# Changing a nanobody against Geobacillus 3-hydroxybutyryl-CoA dehydrogenase

Target, 3-hydroxybutyryl-CoA dehydrogenase from Geobacillus (possibly a single domain): MAETIAVIGAGVMGSGIAQTAAMAGKTVHFYDVSETALQNGLASVEKSLRRFVKAGQLSEQEAEAALGRIRPATGSARRSFCASSLKPGI

Starting nanobody, numbered sequentially along the chain: QVQLQESGGGLVEAGGSLRLSCLGSGLFSTISRMGWFRQAPGKEREFVASIRLSFGTTNYADSVKGRFTISRDNAKNTVYLQMSSLKPEDTAVYYCAGTSLAGRPVWGQGTQVTVSS

Predicted complex (target, then binder):
Amino acid sequence: MAETIAVIGAGVMGSGIAQTAAMAGKTVHFYDVSETALQNGLASVEKSLRRFVKAGQLSEQEAEAALGRIRPATGSARRSFCASSLKPGI
Amino acid sequence: QVQLQESGGGLVEAGGSLRLSCLGSGLFSTISRMGWFRQAPGKEREFVASIRLSFGTTNYADSVKGRFTISRDNAKNTVYLQMSSLKPEDTAVYYCAGTSLAGRPVWGQGTQVTVSS
């Protein structure tokens, strides 16, 4: 059974927490008021996961699953529709 | 911003093969996942295949599994769709699409694929 956590803030600390929790199998609701900070935080997680894959510490499939567990904030109506046009799991 | 250009479409006989290409330009480094969609006349646009550029992980619609292969060449900002064992039912306009992790999708203009029986 996967646990769900919330991470508030997409700075260096928040992004690191989100990544670690997602790698451990948790679903992460990842919030920031700044869309730019959220995008940068998600990009840094993706780059970090790629480094784990290149180092042989994580499979490509495990990295994809971890990234997919991180759910960006959808509290703003302007942001609620940004991520769904490509359906990576379908 | 980001611009996507498809190429490689055309007319092919059933059972044949085609390779589509999608070249990205502009702020392409913001794109995390690329994919192909298709739209046949009178039908809604449907998902075909996608690839995570950083990991290389792929996903396919059931109707194309085993016949189509998506791949990428990150050095060239290009994604490919190798189509084999083509059927008349694969006839459609094929669209390349890309999305950032939290952004809206970007679409190409589409390329026609016609499979004759």

All structures and outcomes here were computed predictions, and none was measured at the bench.

## Step 1: R33T+F55W+N59Q

The calculation disfavored R33T+F55W+N59Q relative to the starting design. In that design, CDR1 Arg33 formed a salt bridge with target Glu64 and touched Leu86. In CDR2, Phe55 lay against the target's helical residues Glu46, Leu49, Arg50, Ala63, Glu64 and Leu67, while Asn59 met Pro88. The variant could not be placed reliably. Losing the charge pair or enlarging the ring might have been responsible, but neither was isolated.

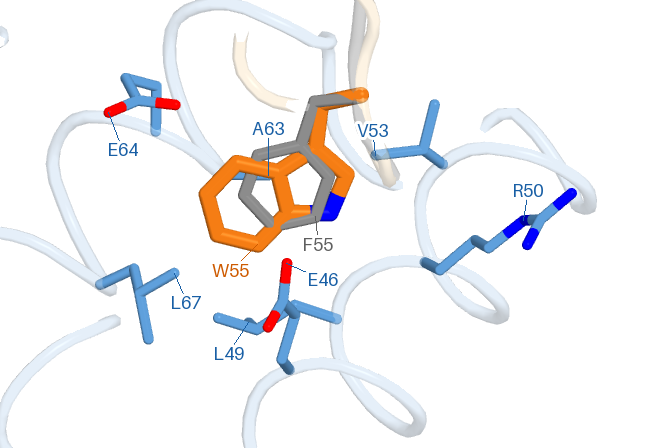
F55W overlaid on the earlier pose near target Glu46, Leu49, Arg50 and Leu67, with the old side chain gray, the new one orange and target residues blue. Only one of the repeated predictions is pictured each time, with dashes for its possible hydrogen bonds; the discussion ignores those that don't recur across predictions.

## Step 2: T57K

With T57K, predicted affinity fell sharply. CDR2 Thr57 had rested against target Glu60 and Glu64, hydrogen-bonding to the latter. Lysine might seem a natural partner for two glutamates, yet no dependable binding mode emerged. Its length probably mattered more than its charge.

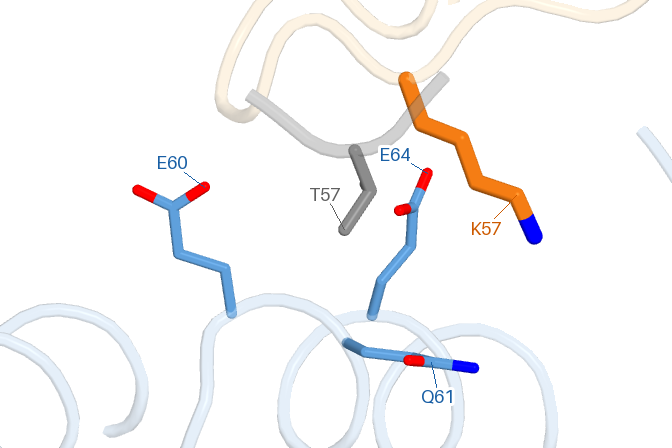
T57K beside target Glu60, Gln61 and Glu64.

## Step 3: R52S+F55L+R104S

R52S+F55L+R104S was strongly disfavored by the calculation. CDR2 Arg52 had touched target Leu67 and formed a second salt bridge to Glu64, whereas CDR3 Arg104 had no consistent partner. The variant's position became uncertain, plausibly because it gave up both that bridge and the Phe55 ring. The starting design remained the running best.

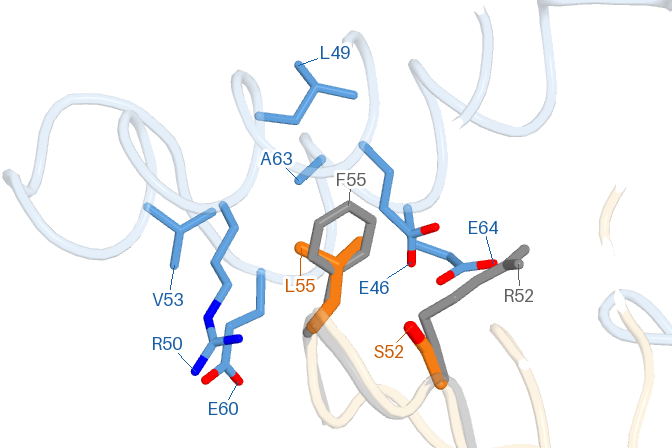
F55L and R52S superimposed on the earlier pose, near target Glu46, Leu49, Arg50 and Glu64.

## Step 4: T57V

The modelled interface improved with T57V, which became the running best. Valine kept threonine's branched shape and its contacts with target Glu60 and Glu64, but could not make the hydrogen bond. Binder Leu101, in CDR3, added target Ala43 to its contacts with Leu42, Glu46 and Leu67, while Phe55 lost Glu46 and Leu67. A close fit against the glutamates' carbon stems apparently counted for more than the hydroxyl.

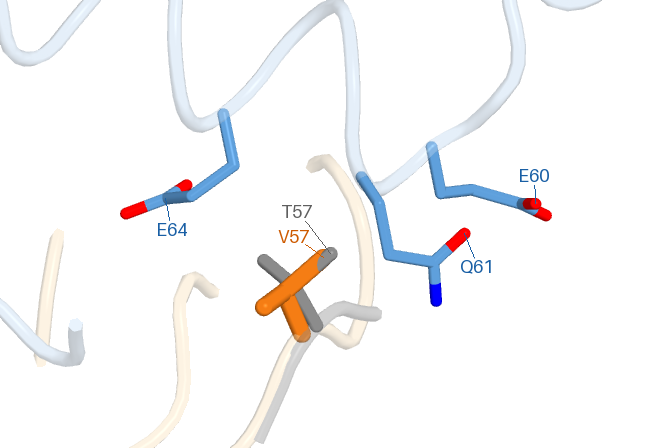
T57V next to target Glu60, Gln61 and Glu64.

## Step 5: T58S

T58S left predicted affinity essentially unchanged and was not kept. Neither threonine nor serine at this CDR2 position consistently reached the target, so removing a methyl group probably mattered little. Binder Phe55 regained target Leu67 without evident benefit.

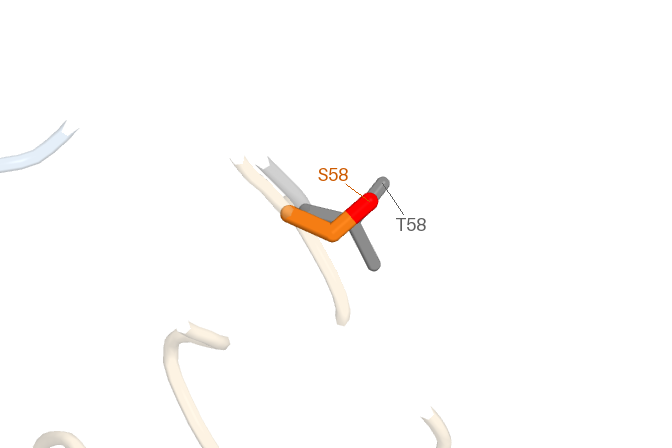
T58S, with no target residue near enough to be drawn.

## Step 6: S54D

S54D caused a steep fall in predicted affinity. CDR2 Ser54 had sat against target Glu46 and hydrogen-bonded to it, and the aspartate variant found no reliable placement. Replacing a hydrogen-bond donor with a carboxylate probably set two negative charges against each other.

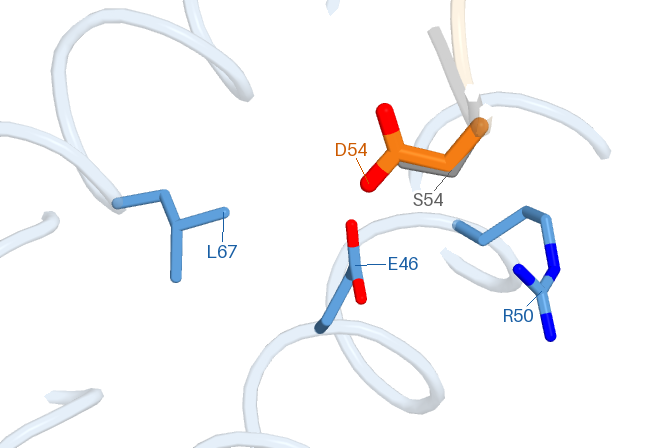
S54D laid onto the earlier pose, with target Glu46, Arg50 and Leu67.

## Step 7: A97P

The calculation was indifferent to A97P, so the running best stood. Ala97, at the base of CDR3, had no persistent target contact. Proline reached Leu86 in a target loop, as did the binder's framework Phe47, but this extra nonpolar contact brought no clear advantage.

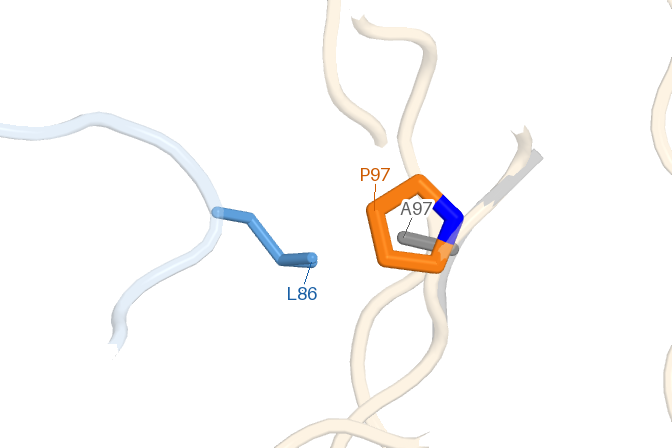
A97P alongside target Leu86.

## Step 8: R52S

Predicted affinity fell with R52S alone. The binder's Arg52 had contacted target Leu67 and paired with Glu64. Serine instead hydrogen-bonded to target Glu46, and the nanobody adopted a different pose. Arginine's reach and charge therefore seemed to help fix the original orientation.

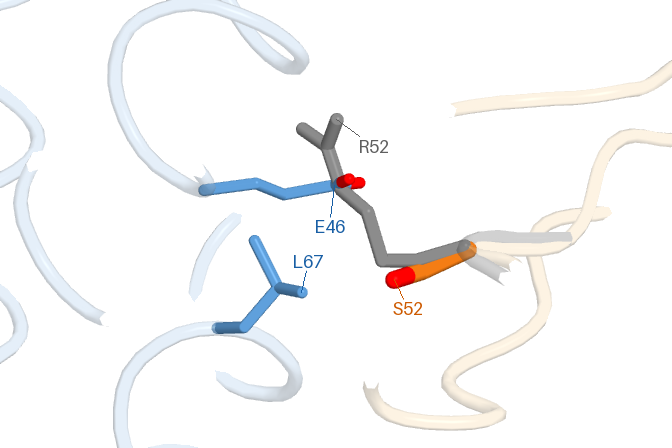
R52S near target Glu46 and Leu67, with the old binder laid onto the new pose.

## Step 9: N59S+T99D+R104F

The modelled interface deteriorated badly with N59S+T99D+R104F. In the running best, Asn59 grazed target Lys87 and Gly89, CDR3 Thr99 touched Leu86, and Arg104 had come to form a salt bridge with Glu35. The pose shifted, Ser59 and Asp99 held no lasting contacts, and Phe104 met Glu35 without a charge to pair with it. Any of these losses could have contributed.

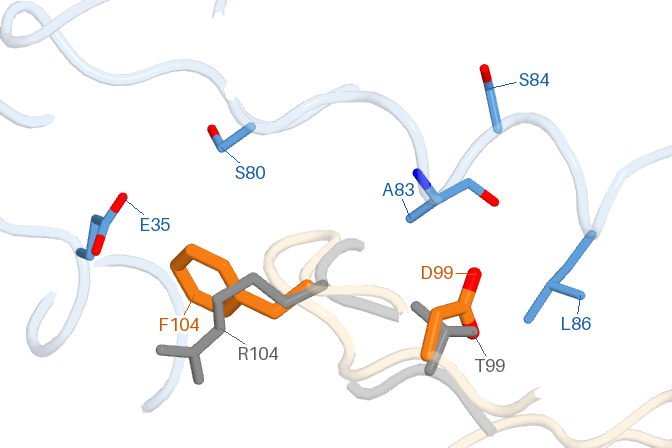
T99D and R104F with target Glu35, Ser84 and Leu86.

## Step 10: P105E

P105E raised predicted affinity and joined T57V in the running best. Neither residue at this CDR3 position steadily touched the target. Binder Phe55 recovered target Leu67, while CDR1 Ser32 lost its hydrogen bond to target Glu46. The contacts did not explain the gain, though removing proline's backbone constraint may have let the loop settle differently.

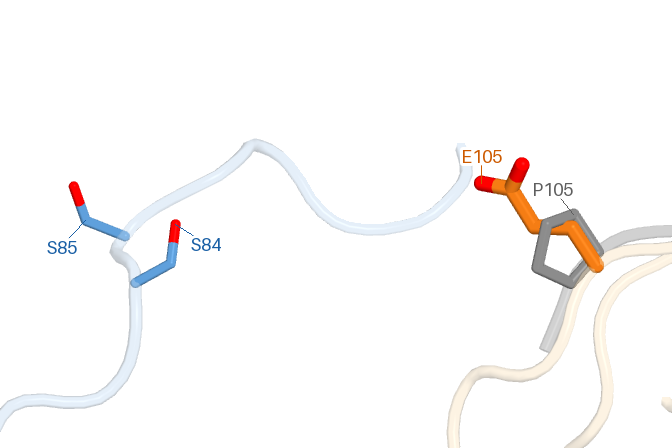
P105E near target Ser84 and Ser85.

## Step 11: V57L

The calculation heavily disfavored V57L. Binder Val57 had fitted against target Glu60 and Glu64, but with leucine the complex was no longer predicted with confidence. Since lysine had also fared poorly, the site appeared to need a short, β-branched side chain, and hydrophobicity alone was not enough.

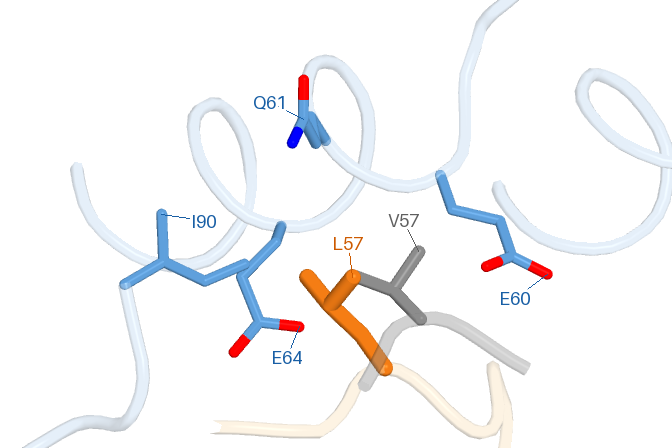
V57L among target Glu60, Gln61, Glu64 and Ile90.

## Step 12: F55E

Predicted affinity dropped steeply with F55E. The binder's phenyl ring had covered target Leu49, Arg50, Ala63, Glu64 and Leu67, and without it the binding mode was uncertain. Glutamate could in principle pair with Arg50, but it probably suited the nonpolar residues and the acidic Glu64 poorly.

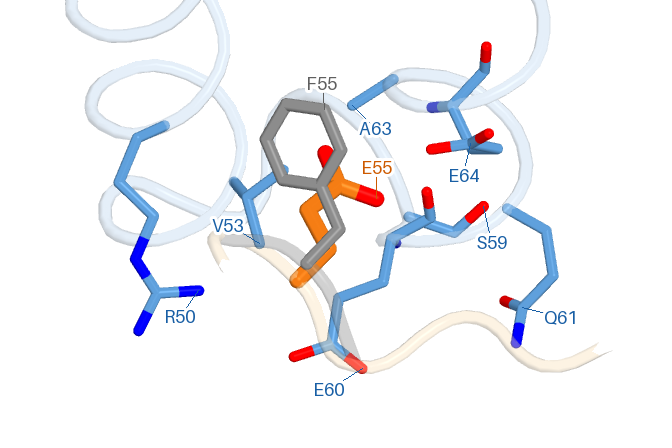
F55E overlaid on the earlier pose, near target Arg50, Glu60, Ala63 and Glu64.

## Step 13: F55V

F55V also made the modelled interface deteriorate severely, leaving no trustworthy pose. Valine preserved the binder residue's nonpolar character but was probably too short to span the patch formed by target Leu49, Ala63 and Leu67.

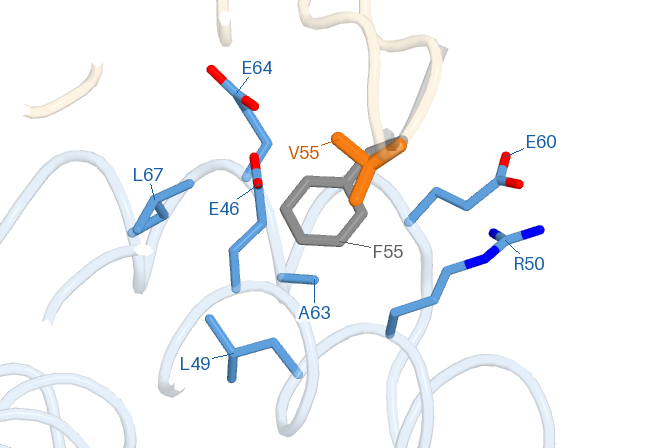
F55V set on the earlier pose, with target Leu49, Arg50, Ala63 and Leu67.

## Step 14: R33K+S54D+N59H

R33K+S54D+N59H was strongly disfavored by the calculation. In the running best, Arg33 paired with target Glu64, Ser54 hydrogen-bonded to Glu46, and Asn59 touched Ile90. The variant had no dependable placement. S54D alone had already produced a similar result, so little could be learned about the lysine or histidine.

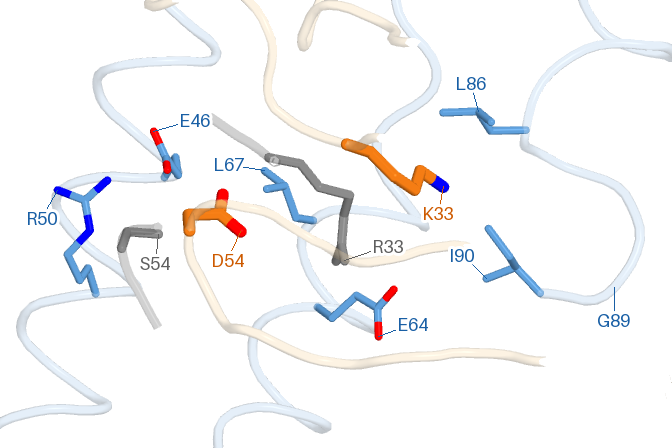
R33K and S54D with target Glu46, Arg50, Glu64 and Leu86.

## Step 15: R52N

R52N lowered predicted affinity. Asparagine still touched target Glu64 but lost the salt bridge and the Leu67 contact. Binder Phe55 traded target Leu67 for Glu46, and Leu101 lost Glu46. New contacts from binder Val57 to target Gln61 and binder Ala102 to target Leu38 did not compensate. As with serine, a shorter neutral residue seemed unable to do arginine's work.

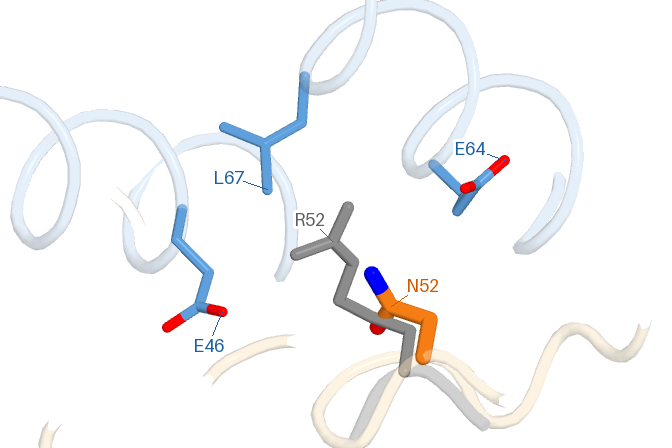
R52N beside target Glu46, Glu64 and Leu67.

## Step 16: F55Y+N59D+A102S

A large fall in predicted affinity followed F55Y+N59D+A102S. Binder Phe55 had covered its helical patch, Asn59 had touched target Ile90, and CDR3 Ala102 had met target Gln39, hydrogen-bonding through its backbone. The variant could not be positioned confidently. Tyrosine's hydroxyl may have been hard to accommodate, but the other two changes could equally have been responsible.

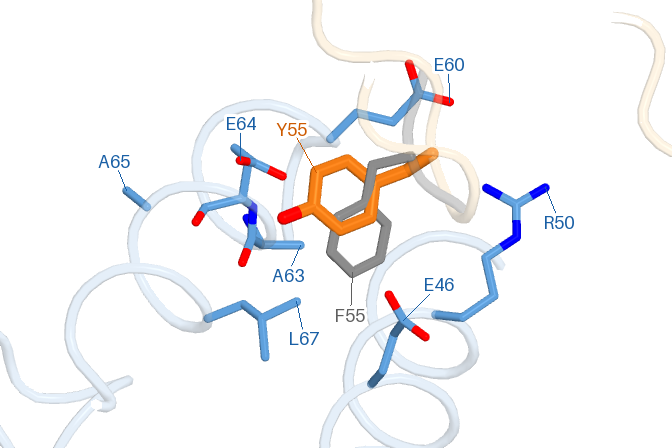
F55Y superimposed on the earlier pose, near target Glu46, Arg50, Ala63 and Leu67.

## Step 17: F55L

On its own, F55L was sharply disfavored by the calculation. Leucine is larger than valine, yet it too gave no reliable pose, which suggested that this change alone could account for step 3. The surface around target Leu49, Ala63 and Leu67 seemed to need the breadth and flatness of a phenyl ring.

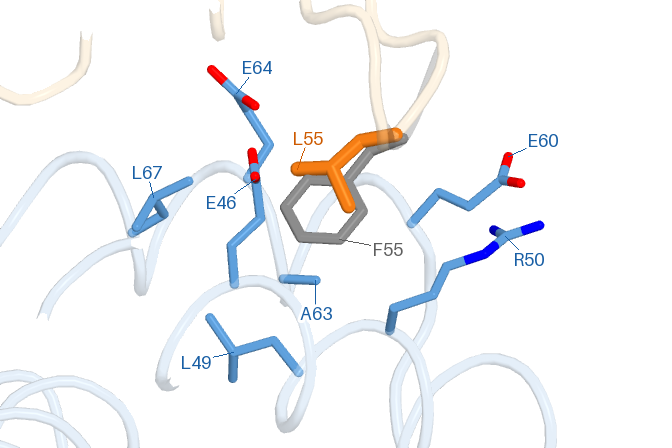
F55L laid onto the earlier pose, with target Leu49, Arg50, Ala63 and Leu67.

## Step 18: F28Y+T30L+A102I

Predicted affinity rose with F28Y+T30L+A102I, and all three changes entered the running best. CDR1 position 28 made no regular target contact with either ring. Thr30, also in CDR1, had formed a backbone hydrogen bond to target Gln39, whereas Leu30 rested against that residue. Ile102 spread across target Glu35, Leu38 and Gln39, where alanine had reached only Gln39.

The backbone hydrogen bonds from binder positions 30, 101 and 102 to target Gln39 all disappeared. Broader nonpolar coverage of this helix plausibly outweighed them, although no single change could be credited.

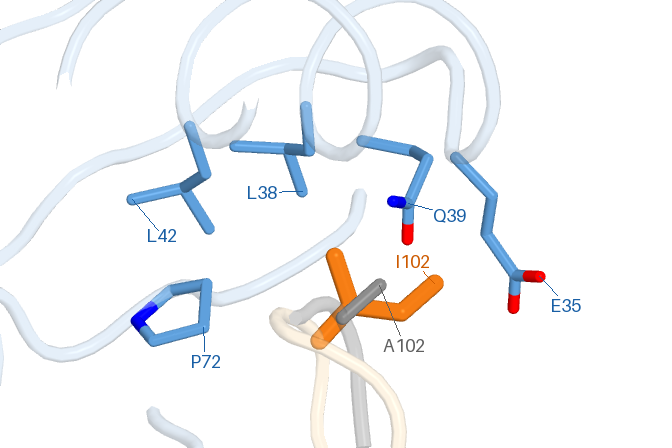
A102I with target Glu35, Leu38, Gln39, Leu42 and Pro72.

## Step 19: V57T+T99R+I102A

The modelled interface deteriorated with V57T+T99R+I102A, which was not kept. The pose shifted, and Thr57 again hydrogen-bonded to target Glu64. Ala102 restored its backbone bond to Gln39 but gave up Glu35 and Leu38. Position 99 had no stable partner as either threonine or arginine.

Binder Leu30 and Ser32 also gained hydrogen bonds, to target Gln39 and Glu46 respectively, and binder Arg33 reached target Ile90. More hydrogen bonds thus accompanied a poorer prediction, consistent with steps 4 and 18, though the three changes were not separated.

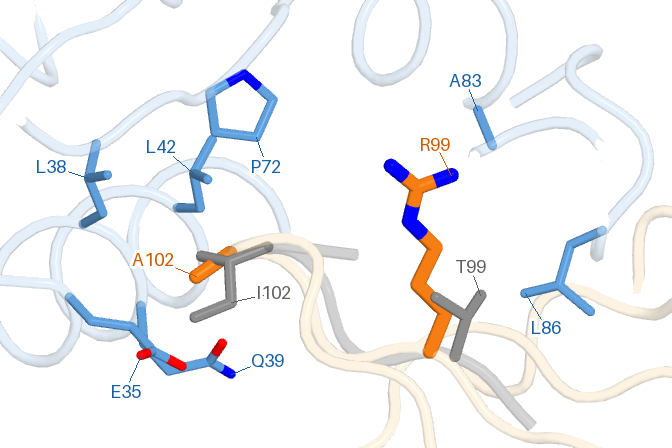
I102A and T99R near target Glu35, Leu38, Gln39 and Leu86.

## The best design

The overall best came from step 18 and carried F28Y+T30L+T57V+A102I+P105E. Its interface was predicted with confidence, and the calculation favored it strongly over the start.

Final sequence: QVQLQESGGGLVEAGGSLRLSCLGSGLYSLISRMGWFRQAPGKEREFVASIRLSFGVTNYADSVKGRFTISRDNAKNTVYLQMSSLKPEDTAVYYCAGTSLIGREVWGQGTQVTVSS

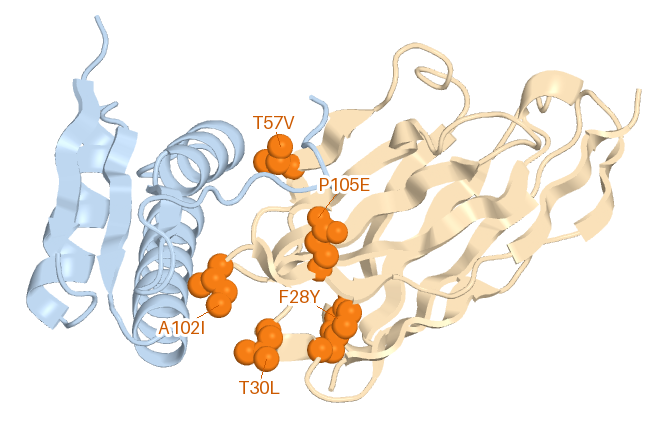
The whole final complex, with the target pale blue, the binder pale orange and the side chains that differ from the start as orange spheres.

## What this target wanted from a binder

The predictions favored a precisely fitted CDR2. Binder position 55 called for phenylalanine over target Leu49, Arg50, Ala63, Glu64 and Leu67. Position 57 preferred compact valine against Glu60 and Glu64. Arg52 supplied a salt bridge to Glu64, joined by CDR1 Arg33, which was never changed alone. Ser54 offered a small, neutral hydrogen-bond donor to Glu46.

Around that core, the favored design placed nonpolar side chains on the target's helices: Leu101 on Leu42, Ala43, Glu46 and Leu67, Ile102 on Glu35, Leu38 and Gln39, and Leu30 on Gln39. Binder Arg104 paired with target Glu35. Framework Phe37 and Trp107 met the target's loop at Leu86, and binder Asn59 touched Pro88 and Gly89. None of these binder positions was tested singly. Glutamate was preferred to proline at binder position 105, for reasons the contacts left unclear.

The calculations argued against an acidic residue at binder position 54 or 55, valine or leucine in place of Phe55, longer side chains at 57, and short neutral ones at 52. Extra hydrogen bonds or contacts were no guarantee of a gain. The predictions favored keeping the charge pairs with the target's glutamates while matching nonpolar side chains closely to the space available.